Designing a nanobody against a DUF960 protein

The target is a DUF960 domain-containing protein from Oscillospiraceae.

Target sequence: MAYTFSGSKYITSGVAENFPIELQVALFSAVEQMREKVSGQLDYLQVFEIVTRVKGQKKFLHIYHMQECPEAKLEYFIPTDVEVNDKAYMIDDVDHITLLLAEEY

Starting nanobody, numbered sequentially along its chain: ELQLVESGGGLVQAGGSLTVSCAASGSVFNIYAMGWSRQAPGKERELVAEIMSVGHILYADTVKGRFTISRDNAKNTLYLQMNSLKPEDTAMYYCAAQRYDSRLNLYHMYWGQGTQVTVSG

In silico complex, binder last:
């Protein structure tokens, strides 16, 4: 059965404490962009690498979004005043979706 | 189920003021944080302001001194008071919230569908 990522959306305390809410929302929305890219063939594990970058006087989060099977990659950019340099996973756990830090896995 | 509904958007002249609201209903207890983000056409969504249950407030640099986030716990409503509005503040404004779920020891994420703010020069 294909992984749908259609359940209720949850985050861990690590994400709640370290990611601003708009980053959390963006990561859940990113799964919909991947769904379109892979024609619904979502892997149960979505991987996010988040790097803070500065261009001129503006700070941005650069997000690398990947899945392994089928292999696919996307990138996103979010203006921010908050530094985030971290790796996160989004996992389809059947009855819910969990966003967690890679270190919590 | 916690539900979030934004309202109060509209057309306003540059230099003017506007308040947008986010009404929370349903399971409104154990809310850890709420916030506002915005997205202009063709641009990425960005943080506007965030308030946590412990009173910690965060603003984007682009709105500091002009925007004020507040929460009325009696009405379960989040507000964003926007003053000295500029055309670059034109965007869809979204409310989001995190509610603690003790059964899973996780935070449940919610967001609304947004309210449009248009600032004409």
């Amino acid at each position: 059965m294909a992984y749908t990522f259609s359940g209720s959306k949850y985050i861990t305390s690590g994400v709640a404490e370290n990611f601003p809410i708009e980053l959390q929302v963006a990561l859940f929305s990113a799964v919909e962009q991947m769904r379109e890219k892979v024609s619904g063939q979502l892997d149960y594990l979505q991987v996010f690498e988040i790097v803070t970058r500065v261009k001129g006087q503006k700070k941005f989060l650069h997000i690398y979004h990947m899945q392994e099977c089928p292999e696919a990659k996307l990138e996103y950019f979010i203006p921010t005043d908050v530094e985030v340099n971290d790796k996160a996973y989004m996992i389809d756990d059947v009855d819910h979706i969990t966003l967690l830090l890679a270190e919590e896995y | 189920e916690l539900q979030l509904v934004e309202s109060g958007g509209g057309l306003v002249q540059a230099g003017g003021s506007l308040t947008v609201s986010c009404a929370a209903s349903g399971s409104v207890f154990n809310i850890y944080a709420m916030g506002w983000s915005r997205q202009a056409p063709g641009k990425e969504r960005e943080l506007v302001a965030e308030i946590m249950s412990v009173g910690h407030i965060l603003y984007a640099d682009t709105v500091k001194g002009r925007f004020t986030i507040s929460r009325d716990n009696a009405k379960n409503t989040l507000y964003l008071q926007m003053n000295s509005l500029k055309p670059e503040d034109t965007a869809m404004y979204y409310c989001a919230a995190q509610r603690y779920d003790s059964r899973l020891n996780l935070y449940h994420m919610y967001w609304g569908q947004g309210t449009q703010v248009t600032v004409s020069g």

All structures and binding outcomes here are computed predictions, and none has been checked by experiment.

How would you characterise the impact of R103W+Y107N on the starting binder's bound state?

Prediction: It is greatly destabilised. Both changes lie in the binder's CDR3 loop. Y107 makes a backbone-to-backbone hydrogen bond with target I11 and lies against target I11, T12, S13 and A16, while R103 only grazes target Y10. The new design cannot be placed reliably. Losing the aromatic ring is the likelier cause, though the changes are not separated. The start remains the running best.

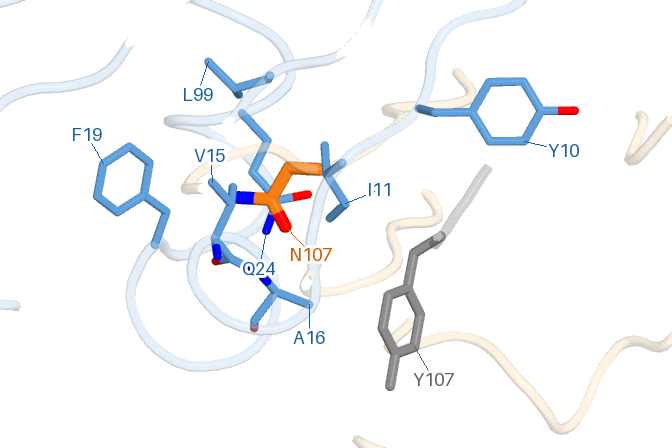
Y107N, overlaid on the earlier pose near target Y10, I11 and A16, with the old side chain gray, the new one orange and target residues blue. These views use one predicted model apiece and draw its polar contacts as dashes; the text goes by what most predictions agree on, which may be fewer bonds.

Does E50K+R103S make this a weaker binder of the target?

Prediction: Yes, a much weaker one. Binder E50, in CDR2, rests against target I21 and hydrogen bonds to its backbone. It also sits near the like charge of target E22, so lysine might seem attractive, yet no dependable complex emerges. Lysine cannot accept a hydrogen bond as glutamate does, which may outweigh the charge benefit. R103S could also contribute.

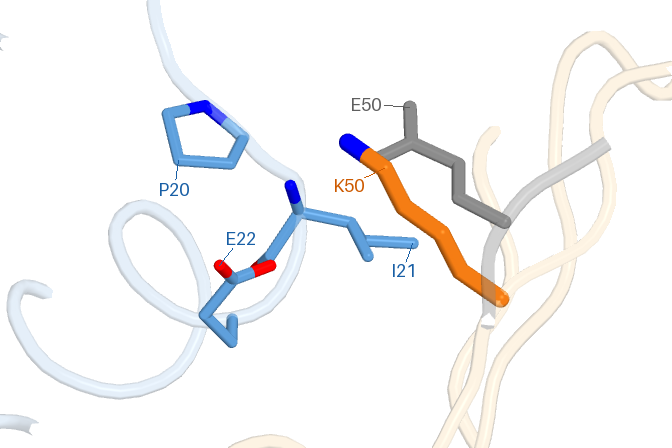
E50K beside target P20, I21 and E22.

Is it true that M52K+H108Q binds more poorly than the running best?

Prediction: No, it binds far more strongly. In the binder's CDR2, M52 has no consistent contact, whereas K52 just reaches target A16 and E17, bringing a positive charge toward an acidic residue. In CDR3, H108 lies against target S8 and Y10; Q108 gives up S8 but adds a hydrogen bond to Y10. Either change could account for the gain, and both are carried forward.

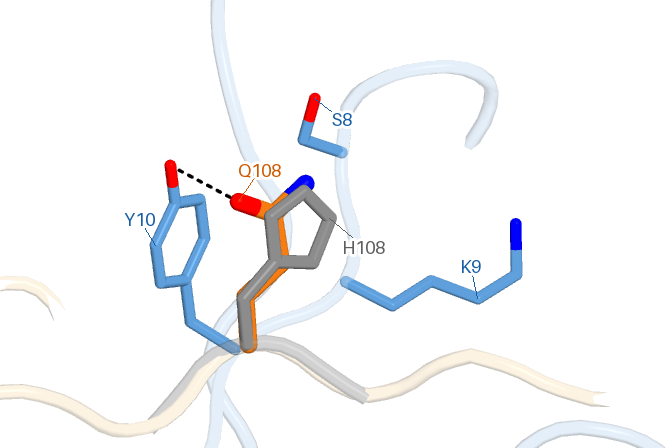
H108Q beside target S8, K9 and Y10.

What does D101Y+L104M+Y107V do to binding?

Prediction: It severely impairs binding. Binder D101 hydrogen bonds to target Y10, binder L104 leans on the same residue, and binder Y107 covers target I11, S13 and A16. With all three CDR3 residues replaced, the binder finds no convincing position. The loop probably loses its fit along this target strand, but no single change can be blamed.

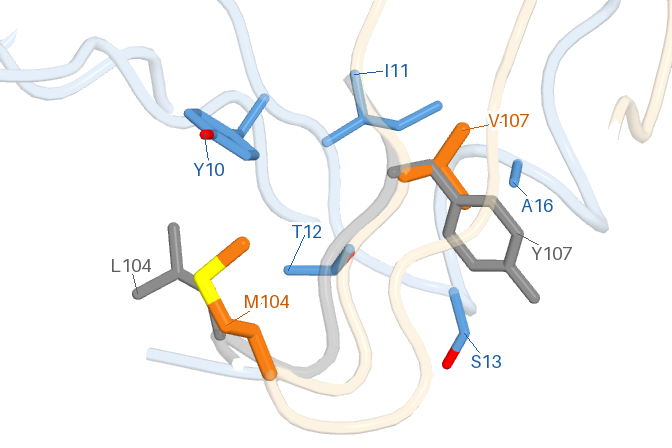
Y107V and L104M along target Y10 to S13 and A16.

If Q108H+M109L were the only difference from the running best, would binding remain the same?

Prediction: No, it would increase. The binder's restored H108 trades the glutamine's hydrogen bond for contact along target S8, K9 and Y10. Next to it, L109 keeps the backbone hydrogen bond to target K9 and still meets target Q24 and F28, but exchanges target I11 for V25. Branched leucine may suit that helix face well. Both changes are kept, although binder S37 loses touch with target E22.

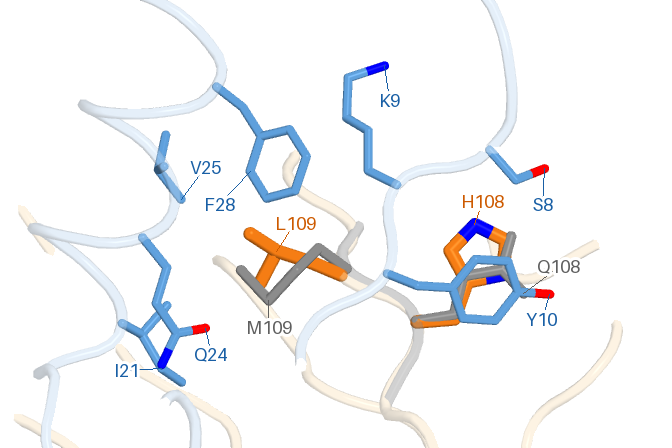
M109L and Q108H between target S8 to Y10 and Q24, V25 and F28.

What happens to binding in the Y32L+D101Y design?

Prediction: It likely goes down sharply. The binder's Y32, in CDR1, brushes target A16 and E17, and its D101 hydrogen bonds to target Y10. Neither replacement holds a lasting contact. Binder D61 also loses its backbone hydrogen bond to target D81, and binder L106 leaves target T98. New contacts from binder S37 to target E22 and binder A96 to target I21 apparently cannot compensate.

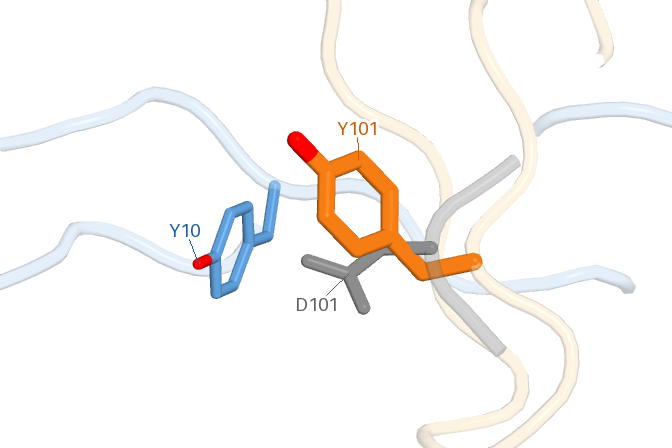
D101Y beside target Y10.

How would you characterise the impact of L106D+Y107T on the bound state?

Prediction: It is heavily destabilised. Binder L106 nestles among target Y10, I11, T12 and T98, and binder Y107 extends that cover to target A16. The design has no reliable bound arrangement. Putting a charge in place of leucine while shrinking the neighbouring ring to threonine plausibly removes too much nonpolar surface.

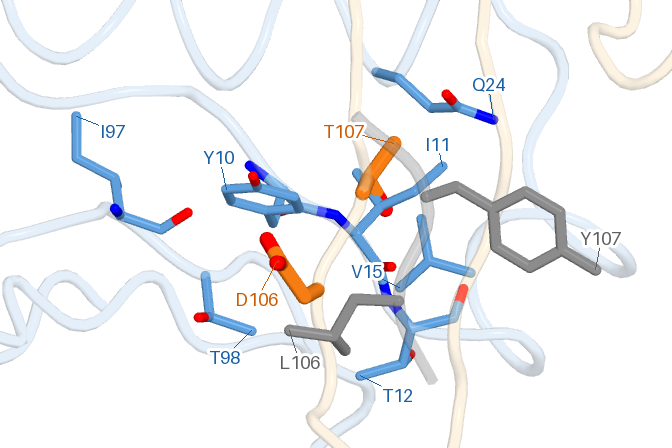
Y107T and L106D, overlaid on the earlier pose near target Y10, I11, T12 and T98.

Does L109T make this a weaker binder?

Prediction: Yes, far weaker. Binder L109 pairs its backbone with target K9 while its side chain presses on Q24, V25 and F28 of the target helix. This change alone leaves no trustworthy complex. Threonine could in principle make the same backbone bond, so its shorter, more polar side chain is the probable trouble.

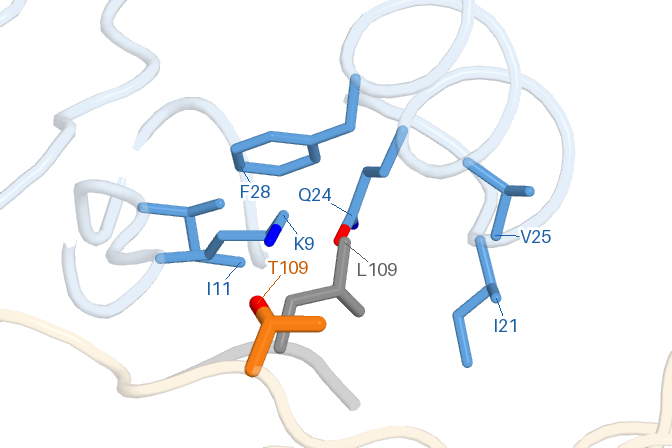
L109T among target K9, Q24, V25 and F28.

Would a colleague be right that A33S+Q98S+H108T binds more poorly than the running best?

Prediction: No, it binds more strongly. The contacts explain this poorly. Binder position 33, in CDR1, skims target I21 before and after. In CDR3, S98 loses the glutamine's hydrogen bond to target Q24 and only grazes target I11 and I21, while T108 keeps just target Y10. Binder D101 and L106 release target Y10 and T98, respectively. However, binder A96 and L109 now both reach target I21, so a smaller residue 98 may let that region settle closer. All three changes are carried forward.

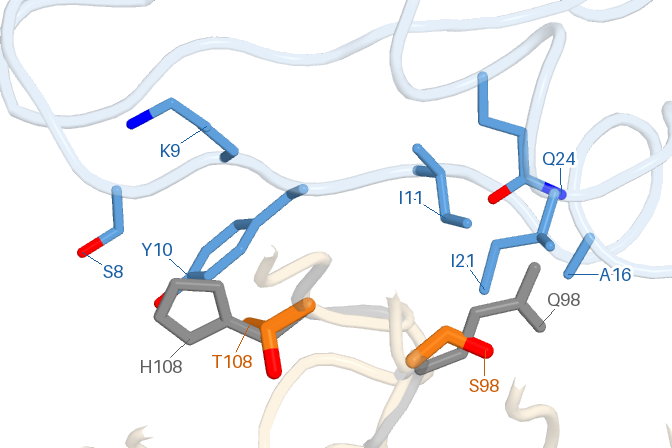
Q98S and H108T near target Y10, I11, I21 and Q24.

What does E50W+S98Y do to binding?

Prediction: It badly impairs binding. Both binder positions border target I21, where E50 bonds to the backbone and S98 makes only light contact. With aromatic residues at both, the binder cannot be docked with confidence. Crowding around target I21 and loss of the glutamate's hydrogen bond are both reasonable explanations.

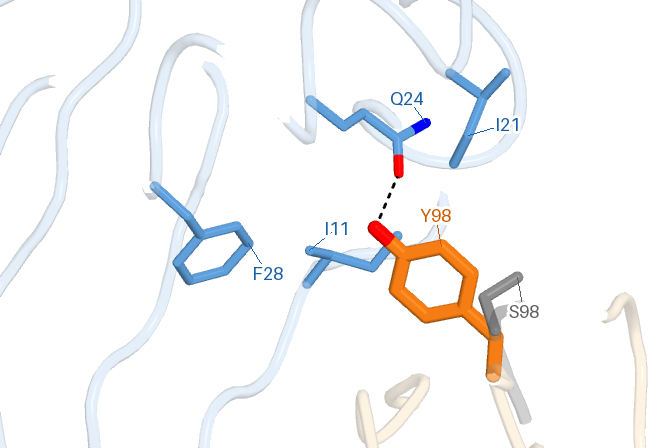
S98Y among target I11, I21, Q24 and F28.

If Y107L were the only difference from the running best, would binding remain the same?

Prediction: No, it would decrease steeply. This design isolates binder Y107, which spans target I11, T12, S13 and A16, and without it no credible complex forms. Leucine is hydrophobic too, so that property seems insufficient. The long, flat tyrosine side chain may support the backbone pairing with target I11 in a way that smaller residues cannot.

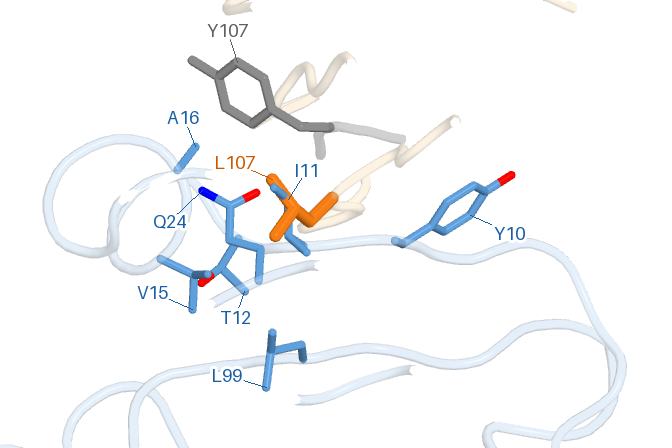
Y107L, overlaid on the earlier pose near target I11, T12 and A16.

What happens to binding in the A97F+L106M+L109M design?

Prediction: It likely drops a long way. In the binder's CDR3, F97 only skims target I21, as alanine did, and M106 adds target I11 to its contacts with Y10 and T12. Binder M109 retains the backbone bond to target K9 and gains target I11, but lets go of V25 and F28. Leaving that hydrophobic patch may be costly, as may the added bulk at binder position 97.

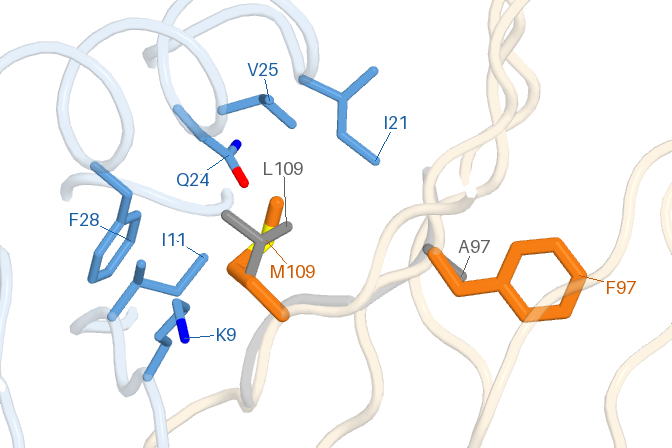
L109M and A97F near target I11, I21, V25 and F28.

How would you characterise the impact of L58I+S98T+Y100G on the bound state?

Prediction: It is strongly destabilised. The contacts offer little explanation. Binder I58, in CDR2, meets target V82 as leucine did, binder T98 touches target I11 and I21 more fully than serine, and binder position 100 has no regular contact either way. Framework E46 does lose target P79. Glycine might loosen CDR3, or threonine might crowd its neighbours.

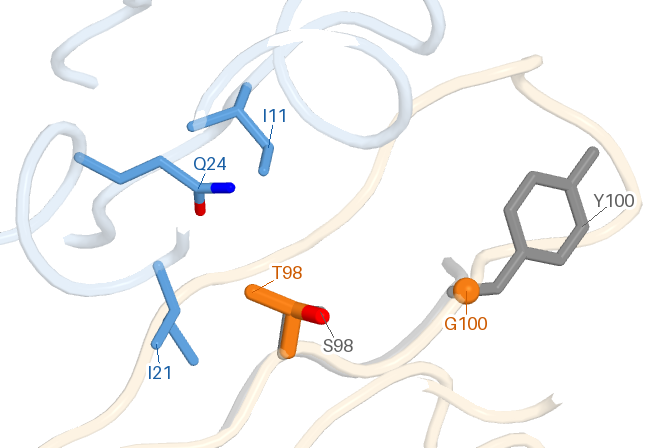
S98T and Y100G with target I11, I21 and Q24.

Does E50I+K52Y make this a weaker binder?

Prediction: Yes, weaker by a wide margin. In the running best, both CDR2 residues hydrogen bond to the target backbone, E50 at target I21 and K52 at target A16. The new design yields no dependable placement. Isoleucine has no polar side-chain group and tyrosine differs from lysine in shape and charge, so both anchors are probably lost.

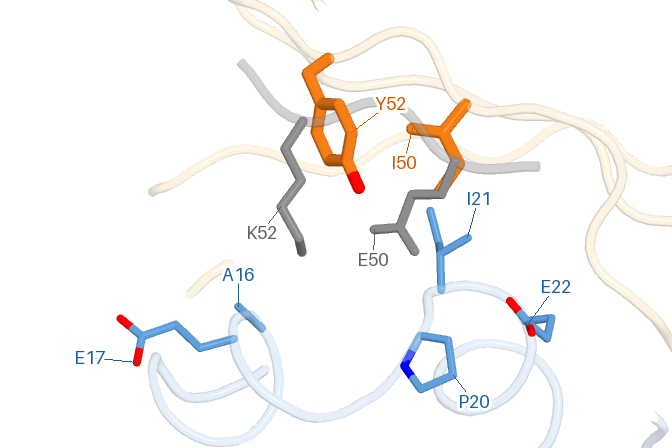
E50I and K52Y near target A16, E17, I21 and E22.

Is it true that T108H binds more poorly than the running best?

Prediction: No, it binds more strongly. Binder T108 touches only target Y10, whereas H108 lies along target S8, K9 and Y10. Binder D101 regains its hydrogen bond to target Y10, and binder L106 returns to target T98. The ring seems to help seat CDR3 on the strand, suggesting that the earlier gain with H108T came from its companion changes. This design becomes the running best.

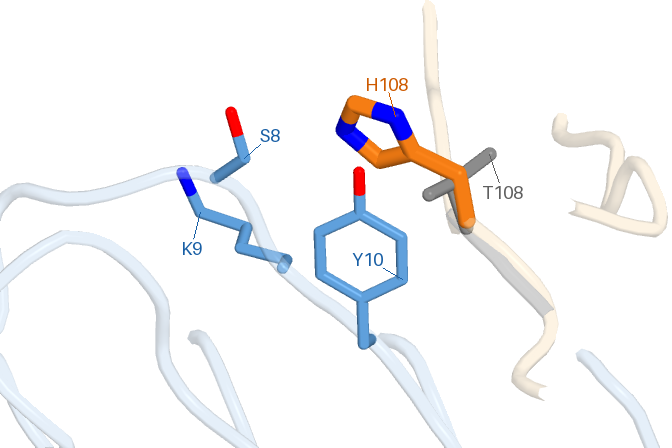
T108H along target S8, K9 and Y10.

What does E50I+L106F+Y107I do to binding?

Prediction: It greatly impairs binding. The binder gives up the glutamate that bonds to target I21, the leucine against target Y10, T12 and T98, and the tyrosine over target I11. No reliable complex results. Replacing Y107 may be enough to explain this, so little can be learned about phenylalanine at binder position 106.

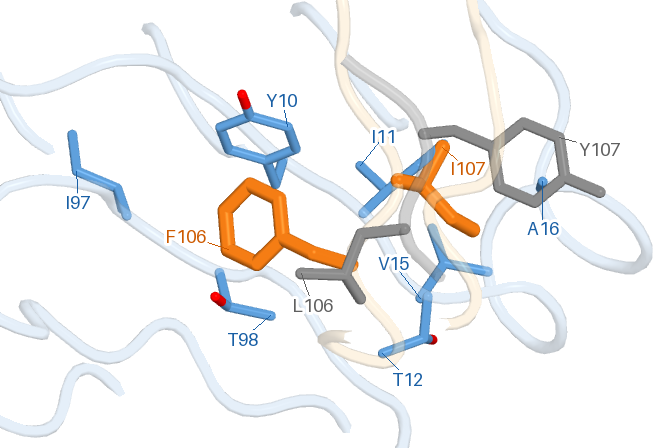
Y107I and L106F, overlaid on the earlier pose near target Y10, I11, T12 and T98.

If L106E were the only difference from the running best, would binding remain the same?

Prediction: No, it would decrease greatly. Binder E106 still meets target Y10 but loses the leucine's contacts with target T12 and T98. Binder E44, L58 and Y107 also part from target P79, V82 and T12, respectively. A carboxylate is costly to shield from water, which may explain why it fits this site poorly.

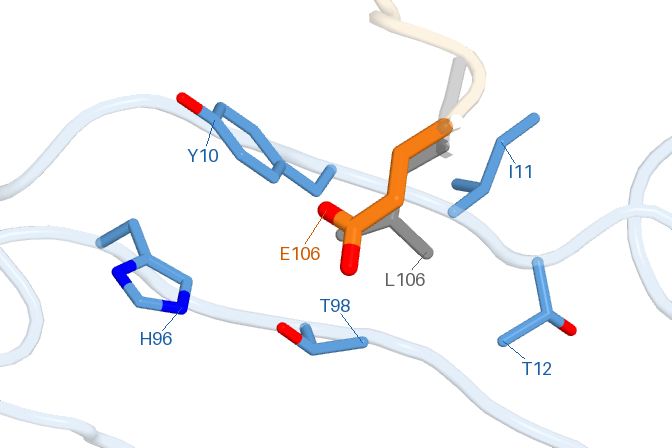
L106E near target Y10, T12, H96 and T98.

The best design overall carries A33S+M52K+Q98S+M109L, with H108 back as it began. It is predicted to bind far better than the start, through a confidently modelled interface.

Final sequence: ELQLVESGGGLVQAGGSLTVSCAASGSVFNIYSMGWSRQAPGKERELVAEIKSVGHILYADTVKGRFTISRDNAKNTLYLQMNSLKPEDTAMYYCAASRYDSRLNLYHLYWGQGTQVTVSG

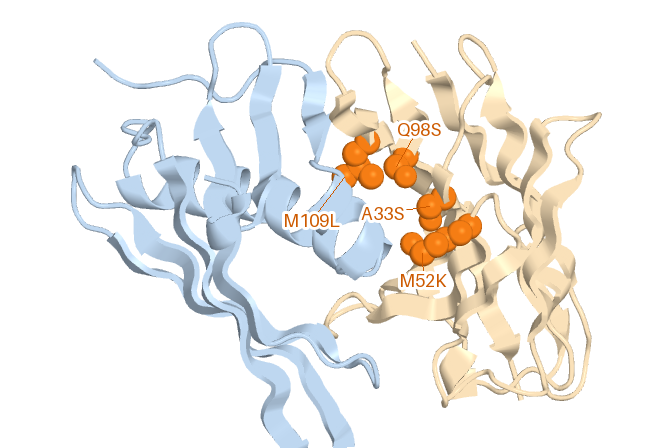
The final complex, with the target pale blue, the binder pale orange and side chains that differ from the start as orange spheres.

The predictions favor a CDR3 that pairs its backbone with the target strand, through binder Y107 to target I11 and binder L109 to target K9. Single changes give the clearest side-chain preferences: nonpolar leucine at binder position 106, tyrosine at 107, histidine at 108 along the strand, and leucine at 109 against target I21, Q24, V25 and F28. Binder D101 and L104 help enclose target Y10, and framework W111, never varied, covers target K9, V25 and F28.

Evidence from combined changes is less direct, but favors binder E50 and K52 as hydrogen-bond partners for the target backbone, and a small residue such as serine at binder position 98. The predictions argue against an acidic residue at 106, a smaller replacement for Y107, a short polar residue at 109 and, more tentatively, replacing E50 or adding bulk around target I21.